# Designing a nanobody against a Pseudomonas ArsR family transcriptional regulator

Target sequence: MIENQDRTAASTICQLELETLIRAIAHVSRRNILLWLKEPLTNFPNQQYGQNLGICMSEITRRCALSQSTVSRHLAQLKEAGLLDMKQVGTFRFFKRNEKSIRRFQSMLAEHLGIPWYLKRS

Starting nanobody, numbered sequentially along the chain: QVQLQESGGGLVQAGGSLRLSCAGSGRSISEFWMAWFRQAPGKEREFVSSISPLSLLIVYRDSVKGRFTIARDNAANAVYLQMNSLKPEDTAVYYCAAYDPVYLEEYWGQGTQVTVSS

Here is the predicted structure of the unmutated complex.
């Protein structure tokens, strides 16, 4: 009866990680932020310096056309899930996509949705 | 990066069994999609079986379903293909392949010959 509890602990942790990732993108604003940060030169042209660090919160807030507190909460949720990296320089916070985490998330989804990798040849 | 080495091939009579091994070295294969392919002389390489990183998605070519079983052993950093009820049409060079979805990289072994005599 108790034999499999230790083995299911690792599976439970994996399911919680996936749940957090799914919830992180279950809002249109958070999906838009991720998409806009994919093309930062195009989507944030007013930020001319520091783009190697990412896009600062004020530019993301301006594009979202939401309150700063709302955007801050969205960015925190994306960062907590591991989908964004944040770098702080002084009082400014810069955000960029974590591409490795996003690709890992895609692979986990594909596995759970039954989409195999190799279908390019029969 | 990662190197894949197949072993366990050989000559076997029809109806027999073989177990192929694919050992990874250099890196852990635990987060890779792993697959077996095979290629008979004069034919295109074809998919045989695959196993996802968490082993939640396992796929078989229809012609081997029920006869072949793929398994992952992360402690050994290896993947296996148990081949039962072998037929002459299973004769081929068998290749292990890996896909790293984080770095978008594919890796291939050198192959192991399987020959099934009637």

All structures and binding effects here are predictions from computer models, not measurements.

## Variant 1

Problem: Does changing the binder's Leu57 to Phe, Tyr103 to His and Leu104 to Phe impair binding?

Solution: Yes, predicted binding is severely impaired. Originally, CDR2's Leu57 rests against target Gly114, Ile115 and Pro116, while in CDR3, Tyr103 hydrogen-bonds to target Lys100 and Leu104 touches target Arg103. The variant has no reliable docking position. The new phenyl rings may crowd the interface, but no single change can be blamed.

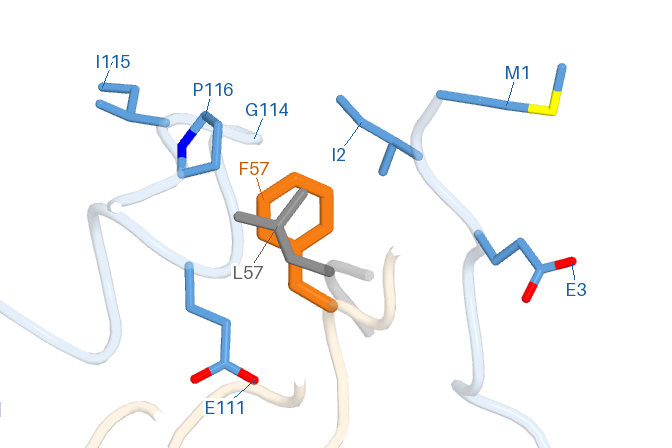
Leu57 to Phe near target Gly114, Ile115 and Pro116, with the old side chain gray, the new one orange and target residues blue. Only one of the repeated predictions is pictured each time, with dashes for its possible hydrogen bonds; the description keeps to bonds found in a majority of the models.

## Variant 2

Problem: Does binding get worse or better with Ser52 to Tyr?

Solution: Much worse, most likely. This CDR2 serine hydrogen-bonds to target Glu111, and with tyrosine no convincing complex forms in the model. The ring probably needs more room than the site offers.

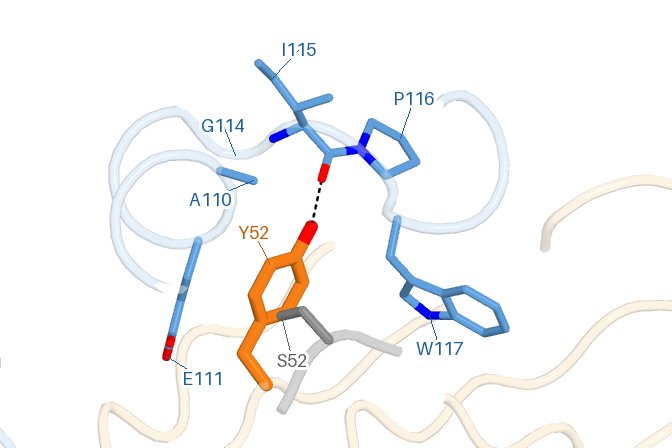
Ser52 to Tyr near target Ala110, Glu111 and Trp117.

## Variant 3

Problem: With Leu54 to Val, Ser55 to Ala and Ala97 to Thr, is binding stronger or weaker?

Solution: Far weaker, by prediction. Leu54 and Ser55 in CDR2 make backbone hydrogen bonds to target Glu111, and CDR3's Ala97 grazes target Trp117. The variant's placement is uncertain, so contacts cannot identify the cause.

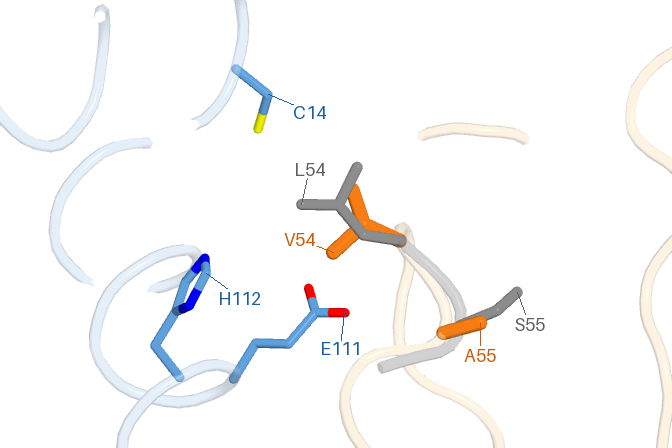
Leu54 to Val and Ser55 to Ala, overlaid on the earlier pose near target Cys14, Glu111 and His112.

## Variant 4

Problem: After Pro53 to Lys, how well does the nanobody bind?

Solution: Probably far less well, and no dependable pose emerges. Pro53 only brushes target Ser107 and Glu111, so its rigid ring may matter mainly for shaping CDR2.

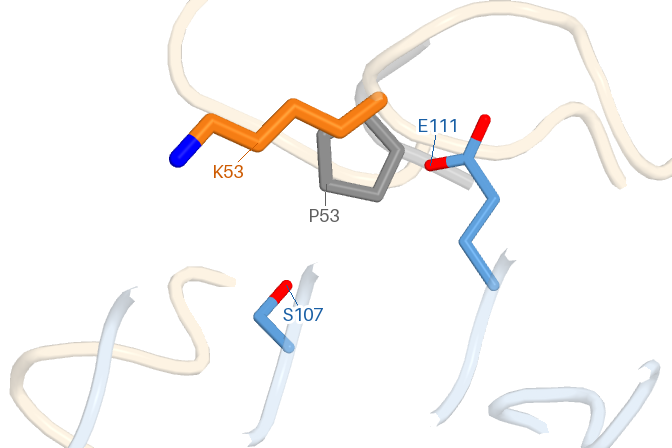
Pro53 to Lys near target Ser107 and Glu111.

## Variant 5

Problem: Does Leu54 to Ser make the nanobody bind better?

Solution: Yes, predicted binding goes up, and this becomes the current lead. Leucine lies against target Cys14 and Glu111. Serine gives up that packing but keeps the backbone hydrogen bond to Glu111 and adds one from its side chain. Binder Pro53 now meets Glu111, while Leu56 loses hold of it. A small hydroxyl plausibly suits this acidic neighbor better.

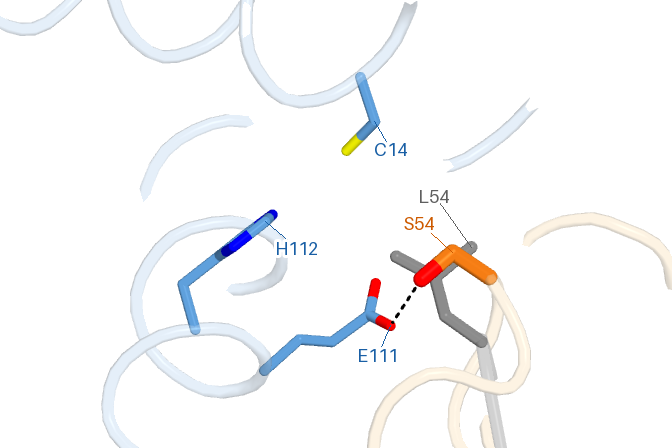
Leu54 to Ser near target Cys14, Glu111 and His112.

## Variant 6

Problem: Do Ser52 to Gly, Ala97 to Trp and Tyr99 to Asp impair the current lead's binding?

Solution: No, they improve predicted binding, and all three carry forward. In CDR3, Trp97 reaches target Tyr118. Where Tyr99 simply leaned on target Trp117, Asp99 also hydrogen-bonds to it and forms a salt bridge with target Arg121. Gly52 and Ser54 lose the side-chain bonds to target Glu111, but binder Ser55 and Leu56 gain backbone bonds to it. Charge pairing and aromatic packing may both help, though neither is isolated.

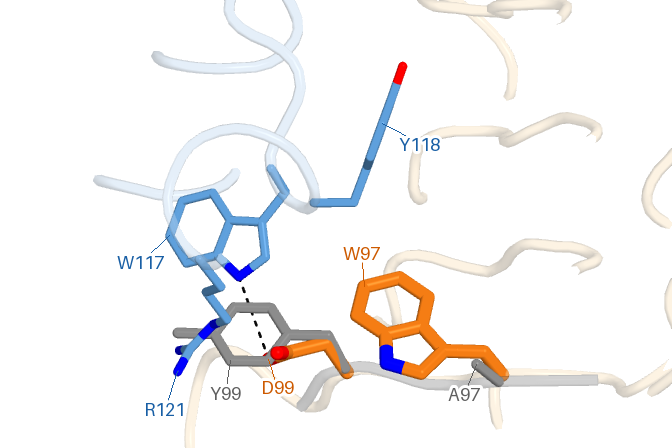
Tyr99 to Asp and Ala97 to Trp near target Trp117, Tyr118 and Arg121.

## Variant 7

Problem: Does binding get worse or better with Ser54 to Ala, Pro101 to Ser and Val102 to Ile?

Solution: Much worse, most likely. Ala54 keeps the backbone bond to target Glu111. In CDR3, Ser101 trades packing on target Ser107 for a hydrogen bond, and Ile102 loses valine's backbone bond to target Arg103. Removing proline may loosen the loop, but the three effects cannot be separated.

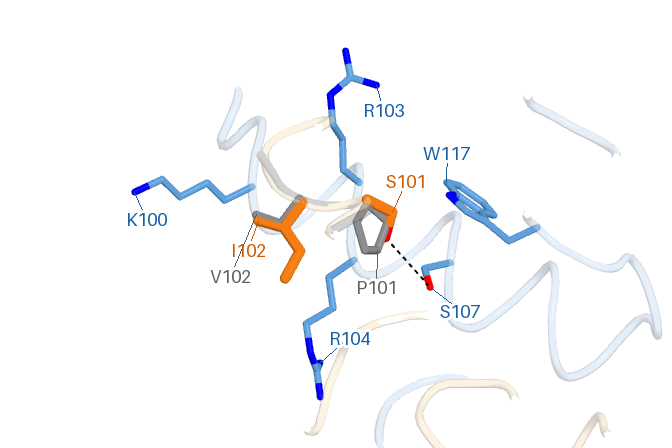
Val102 to Ile and Pro101 to Ser near target Arg103, Arg104 and Ser107.

## Variant 8

Problem: Is binding stronger or weaker with Val59 to Gln?

Solution: Neither; it is predicted to be about equal, so valine stays. Both side chains at this CDR2 position touch target Pro116, although binder Leu57 loses that contact. The site seems to tolerate a longer, polar group.

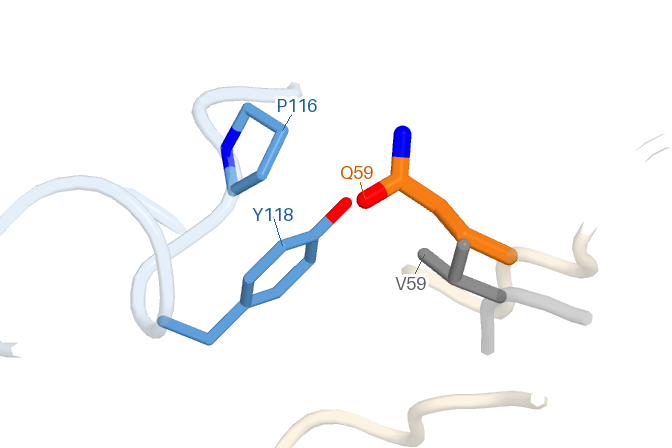
Val59 to Gln near target Pro116 and Tyr118.

## Variant 9

Problem: After Pro101 to Arg, how well does the nanobody bind?

Solution: Probably less well than the current lead. Arginine preserves the packing on target Ser107 and Trp117 and adds a backbone bond to target Arg103, but brings positive charge near target Arg121. Binder Trp33 also loses target Ala110 while gaining Pro116. Lost loop rigidity is a plausible cause, perhaps with some repulsion.

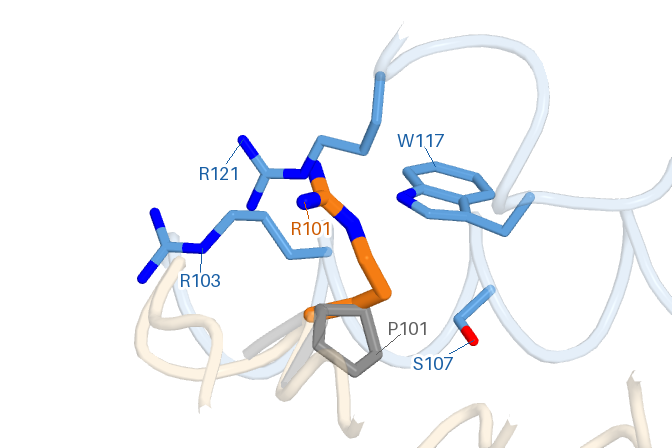
Pro101 to Arg near target Ser107, Trp117 and Arg121.

## Variant 10

Problem: Does Pro101 to His make the nanobody bind better?

Solution: No, it is predicted to bind much worse. Histidine makes the same packing and backbone contacts as arginine, and binder Trp33 again leaves target Ala110. With no evident charge clash here, the loss of proline's shape is the likelier common cause.

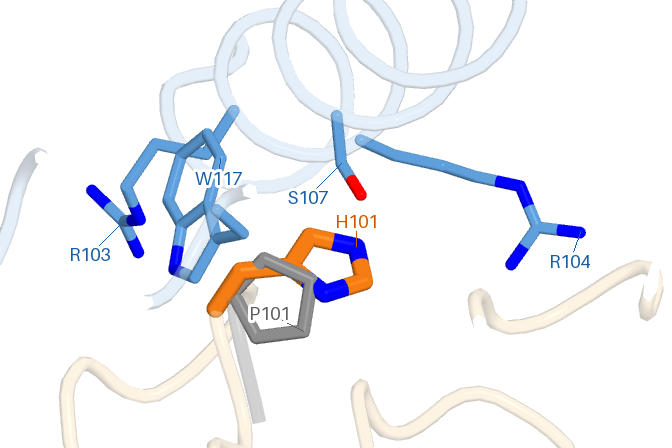
Pro101 to His near target Arg103, Ser107 and Trp117.

## Variant 11

Problem: Does Tyr103 to Asn impair binding?

Solution: No, it improves predicted binding and gives a new current lead. Asparagine keeps the hydrogen bond to target Lys100 without tyrosine's packing. A compact polar group may be all this lysine needs, though the contacts do not explain the gain.

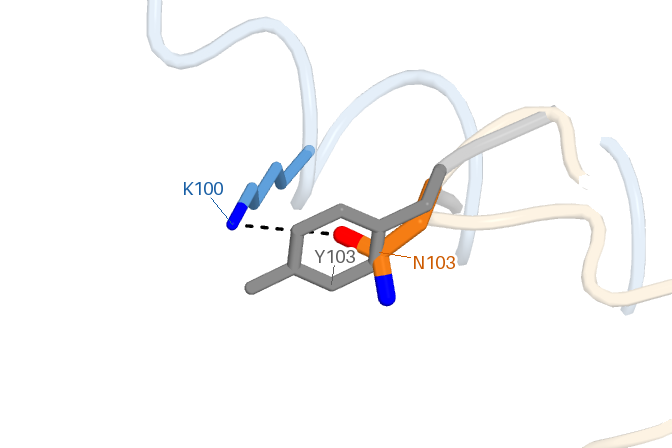
Tyr103 to Asn beside target Lys100.

## Variant 12

Problem: Does binding get worse or better with Leu104 to Glu?

Solution: Most likely neither, and leucine is retained. Glutamate still lies against target Arg103 and adds a salt bridge. The cost of stripping water from both charges may cancel the benefit.

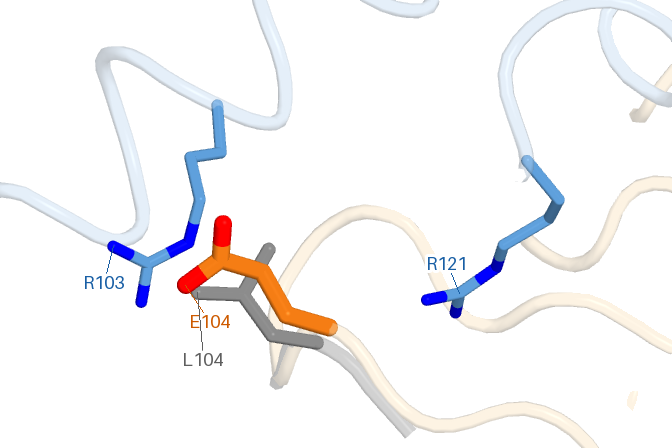
Leu104 to Glu near target Arg103 and Arg121.

## Variant 13

Problem: With Ser54 to Trp, Trp97 to Glu and Val102 to Trp, is binding stronger or weaker?

Solution: Far weaker, in the model. Trp54 adds packing on target Cys14, Met108 and Glu111, Glu97 swaps contact with target Tyr118 for a salt bridge to target Arg121, and Trp102 keeps valine's contacts. The nanobody shifts position, perhaps to accommodate the large rings, but the cause remains unresolved.

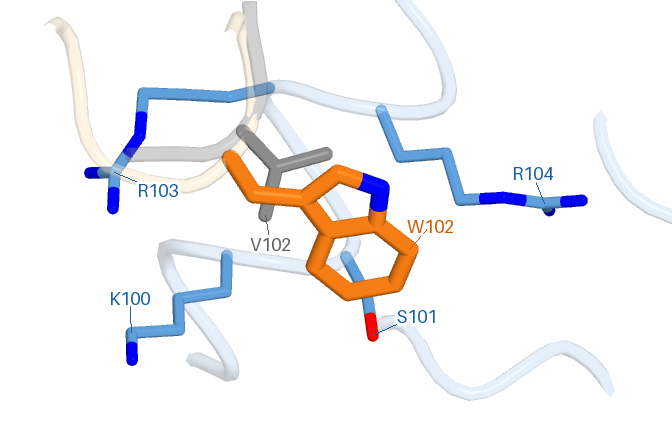
Val102 to Trp near target Lys100, Arg103 and Arg104.

## Variant 14

Problem: After Glu31 to Leu, Leu57 to Thr and Asp99 to Tyr, how well does the nanobody bind?

Solution: Probably less well than before. CDR1's Glu31 and CDR3's Asp99 form salt bridges to target Arg104 and Arg121 respectively, and neither replacement can. Thr57 gains a hydrogen bond to the backbone of target Glu111 but leaves target Ile115, and the pose moves. The missing charge pairs are plausible contributors.

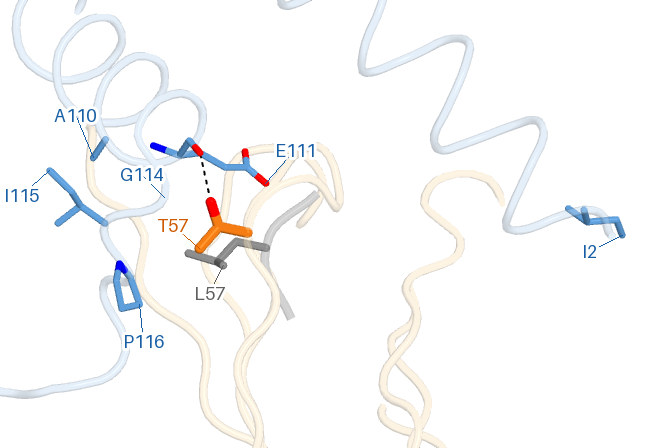
Leu57 to Thr near target Glu111, Gly114, Ile115 and Pro116.

## Variant 15

Problem: Do Ser50 to Glu, Leu56 to Ser and Val102 to Gln make the nanobody bind better?

Solution: No, predicted binding stays about the same, and the current lead stands. In CDR2, Glu50 adds hydrogen bonds to the backbone of target Trp117 and Tyr118, while Ser56 trades packing on target Glu111 and His112 for another bond to Glu111. Gln102 loses contact with target Lys100. Polar gains may offset the lost packing.

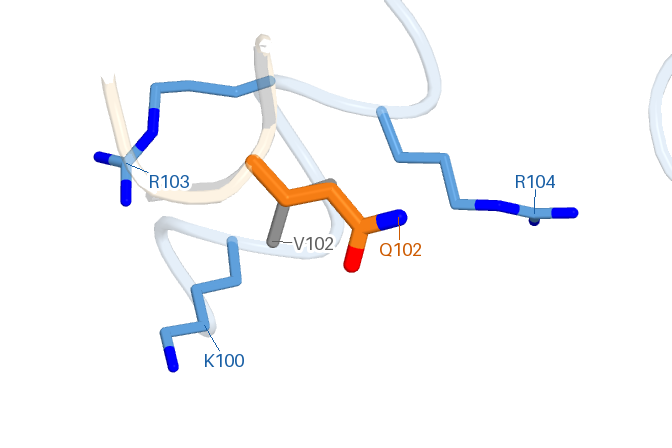
Val102 to Gln near target Lys100, Arg103 and Arg104.

## Variant 16

Problem: Does Ile29 to Phe impair binding?

Solution: No; predicted binding is left intact, though isoleucine is kept. Neither residue at this CDR1 position makes lasting contact with the target.

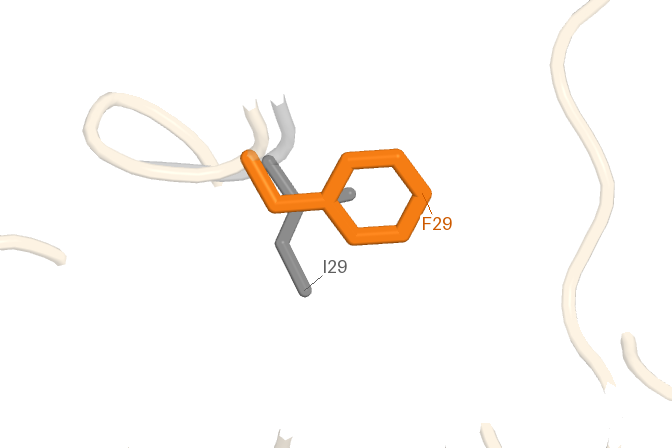
Ile29 to Phe, with no target residue close enough to draw.

## Variant 17

Problem: Does binding get worse or better with Glu31 to Asp, Leu57 to Val and Asp99 to Tyr?

Solution: Much worse, most likely. Asp31 preserves the salt bridge to target Arg104, but Tyr99 again forfeits the one to target Arg121. Val57 loses its backbone bond to target Glu111 and its contact with target Ile115, and binder Trp97 leaves target Tyr118. As in variant 14, suspicion falls on positions 57 and 99 without separating them.

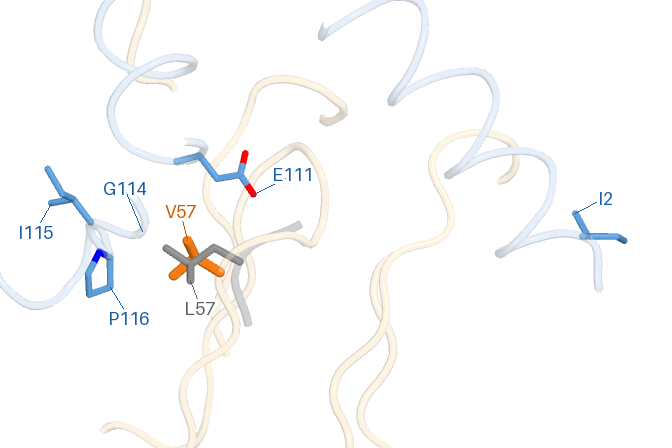
Leu57 to Val near target Glu111, Gly114, Ile115 and Pro116.

## Variant 18

Problem: Is binding stronger or weaker with Gly52 to Lys?

Solution: Far weaker, by prediction. Glycine scarcely contacts target Glu111, and although lysine could in principle pair with that acid, no credible pose appears. Together with the tyrosine result, this suggests a cramped site.

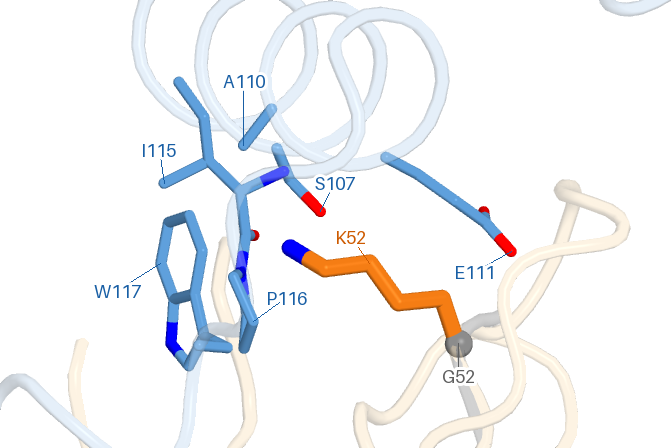
Gly52 to Lys, overlaid on the earlier pose near target Ala110, Glu111 and Trp117.

## Variant 19

Problem: After Leu56 to Asn, Ile58 to Phe and Val102 to Thr, how well does the nanobody bind?

Solution: Probably less well than the current lead. Asn56 loses target His112, Thr102 loses target Arg104, and binder Leu57 slips off target Ile115. CDR2 position 58 stays clear of the target with either residue. Reduced packing may contribute, although variant 15 tolerates polar residues at 56 and 102.

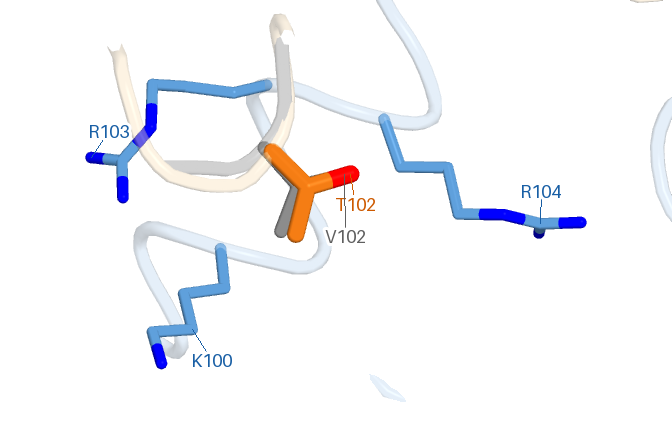
Val102 to Thr near target Lys100, Arg103 and Arg104.

## The overall best design

Variant 11 is the best, carrying Ser52 to Gly, Leu54 to Ser, Ala97 to Trp, Tyr99 to Asp and Tyr103 to Asn. It is predicted to bind far better than the starting nanobody, with moderate confidence in the modelled interface.

Final sequence: QVQLQESGGGLVQAGGSLRLSCAGSGRSISEFWMAWFRQAPGKEREFVSSIGPSSLLIVYRDSVKGRFTIARDNAANAVYLQMNSLKPEDTAVYYCWADDPVNLEEYWGQGTQVTVSS

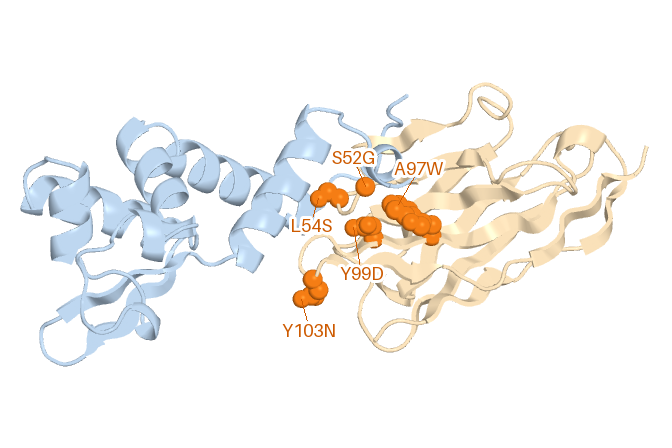
The final complex, with the target pale blue, the binder pale orange and the side chains that differ from the start as orange spheres.

## What this target wants from a binder

The predictions favor a CDR2 whose backbone, from positions 54 to 57, hydrogen-bonds to target Glu111. That loop does best with a very small residue at 52, proline at 53 and serine at 54, with Leu57 covering target Gly114 and Ile115.

Around target Trp117 and Tyr118, the favored design places the aromatic Trp33, Phe47 and Trp97, although their individual contributions are untested. Its acidic Glu31 and Asp99 pair with target Arg104 and Arg121. Further along CDR3, the predictions prefer proline at 101 and a compact hydrogen-bonding asparagine at 103, facing target Lys100.

They argue against bulky side chains at 52 and against replacing either proline. Binder positions 29, 59 and 104 tolerate the single changes tried, and an extra hydrogen bond or salt bridge does not by itself guarantee better predicted binding.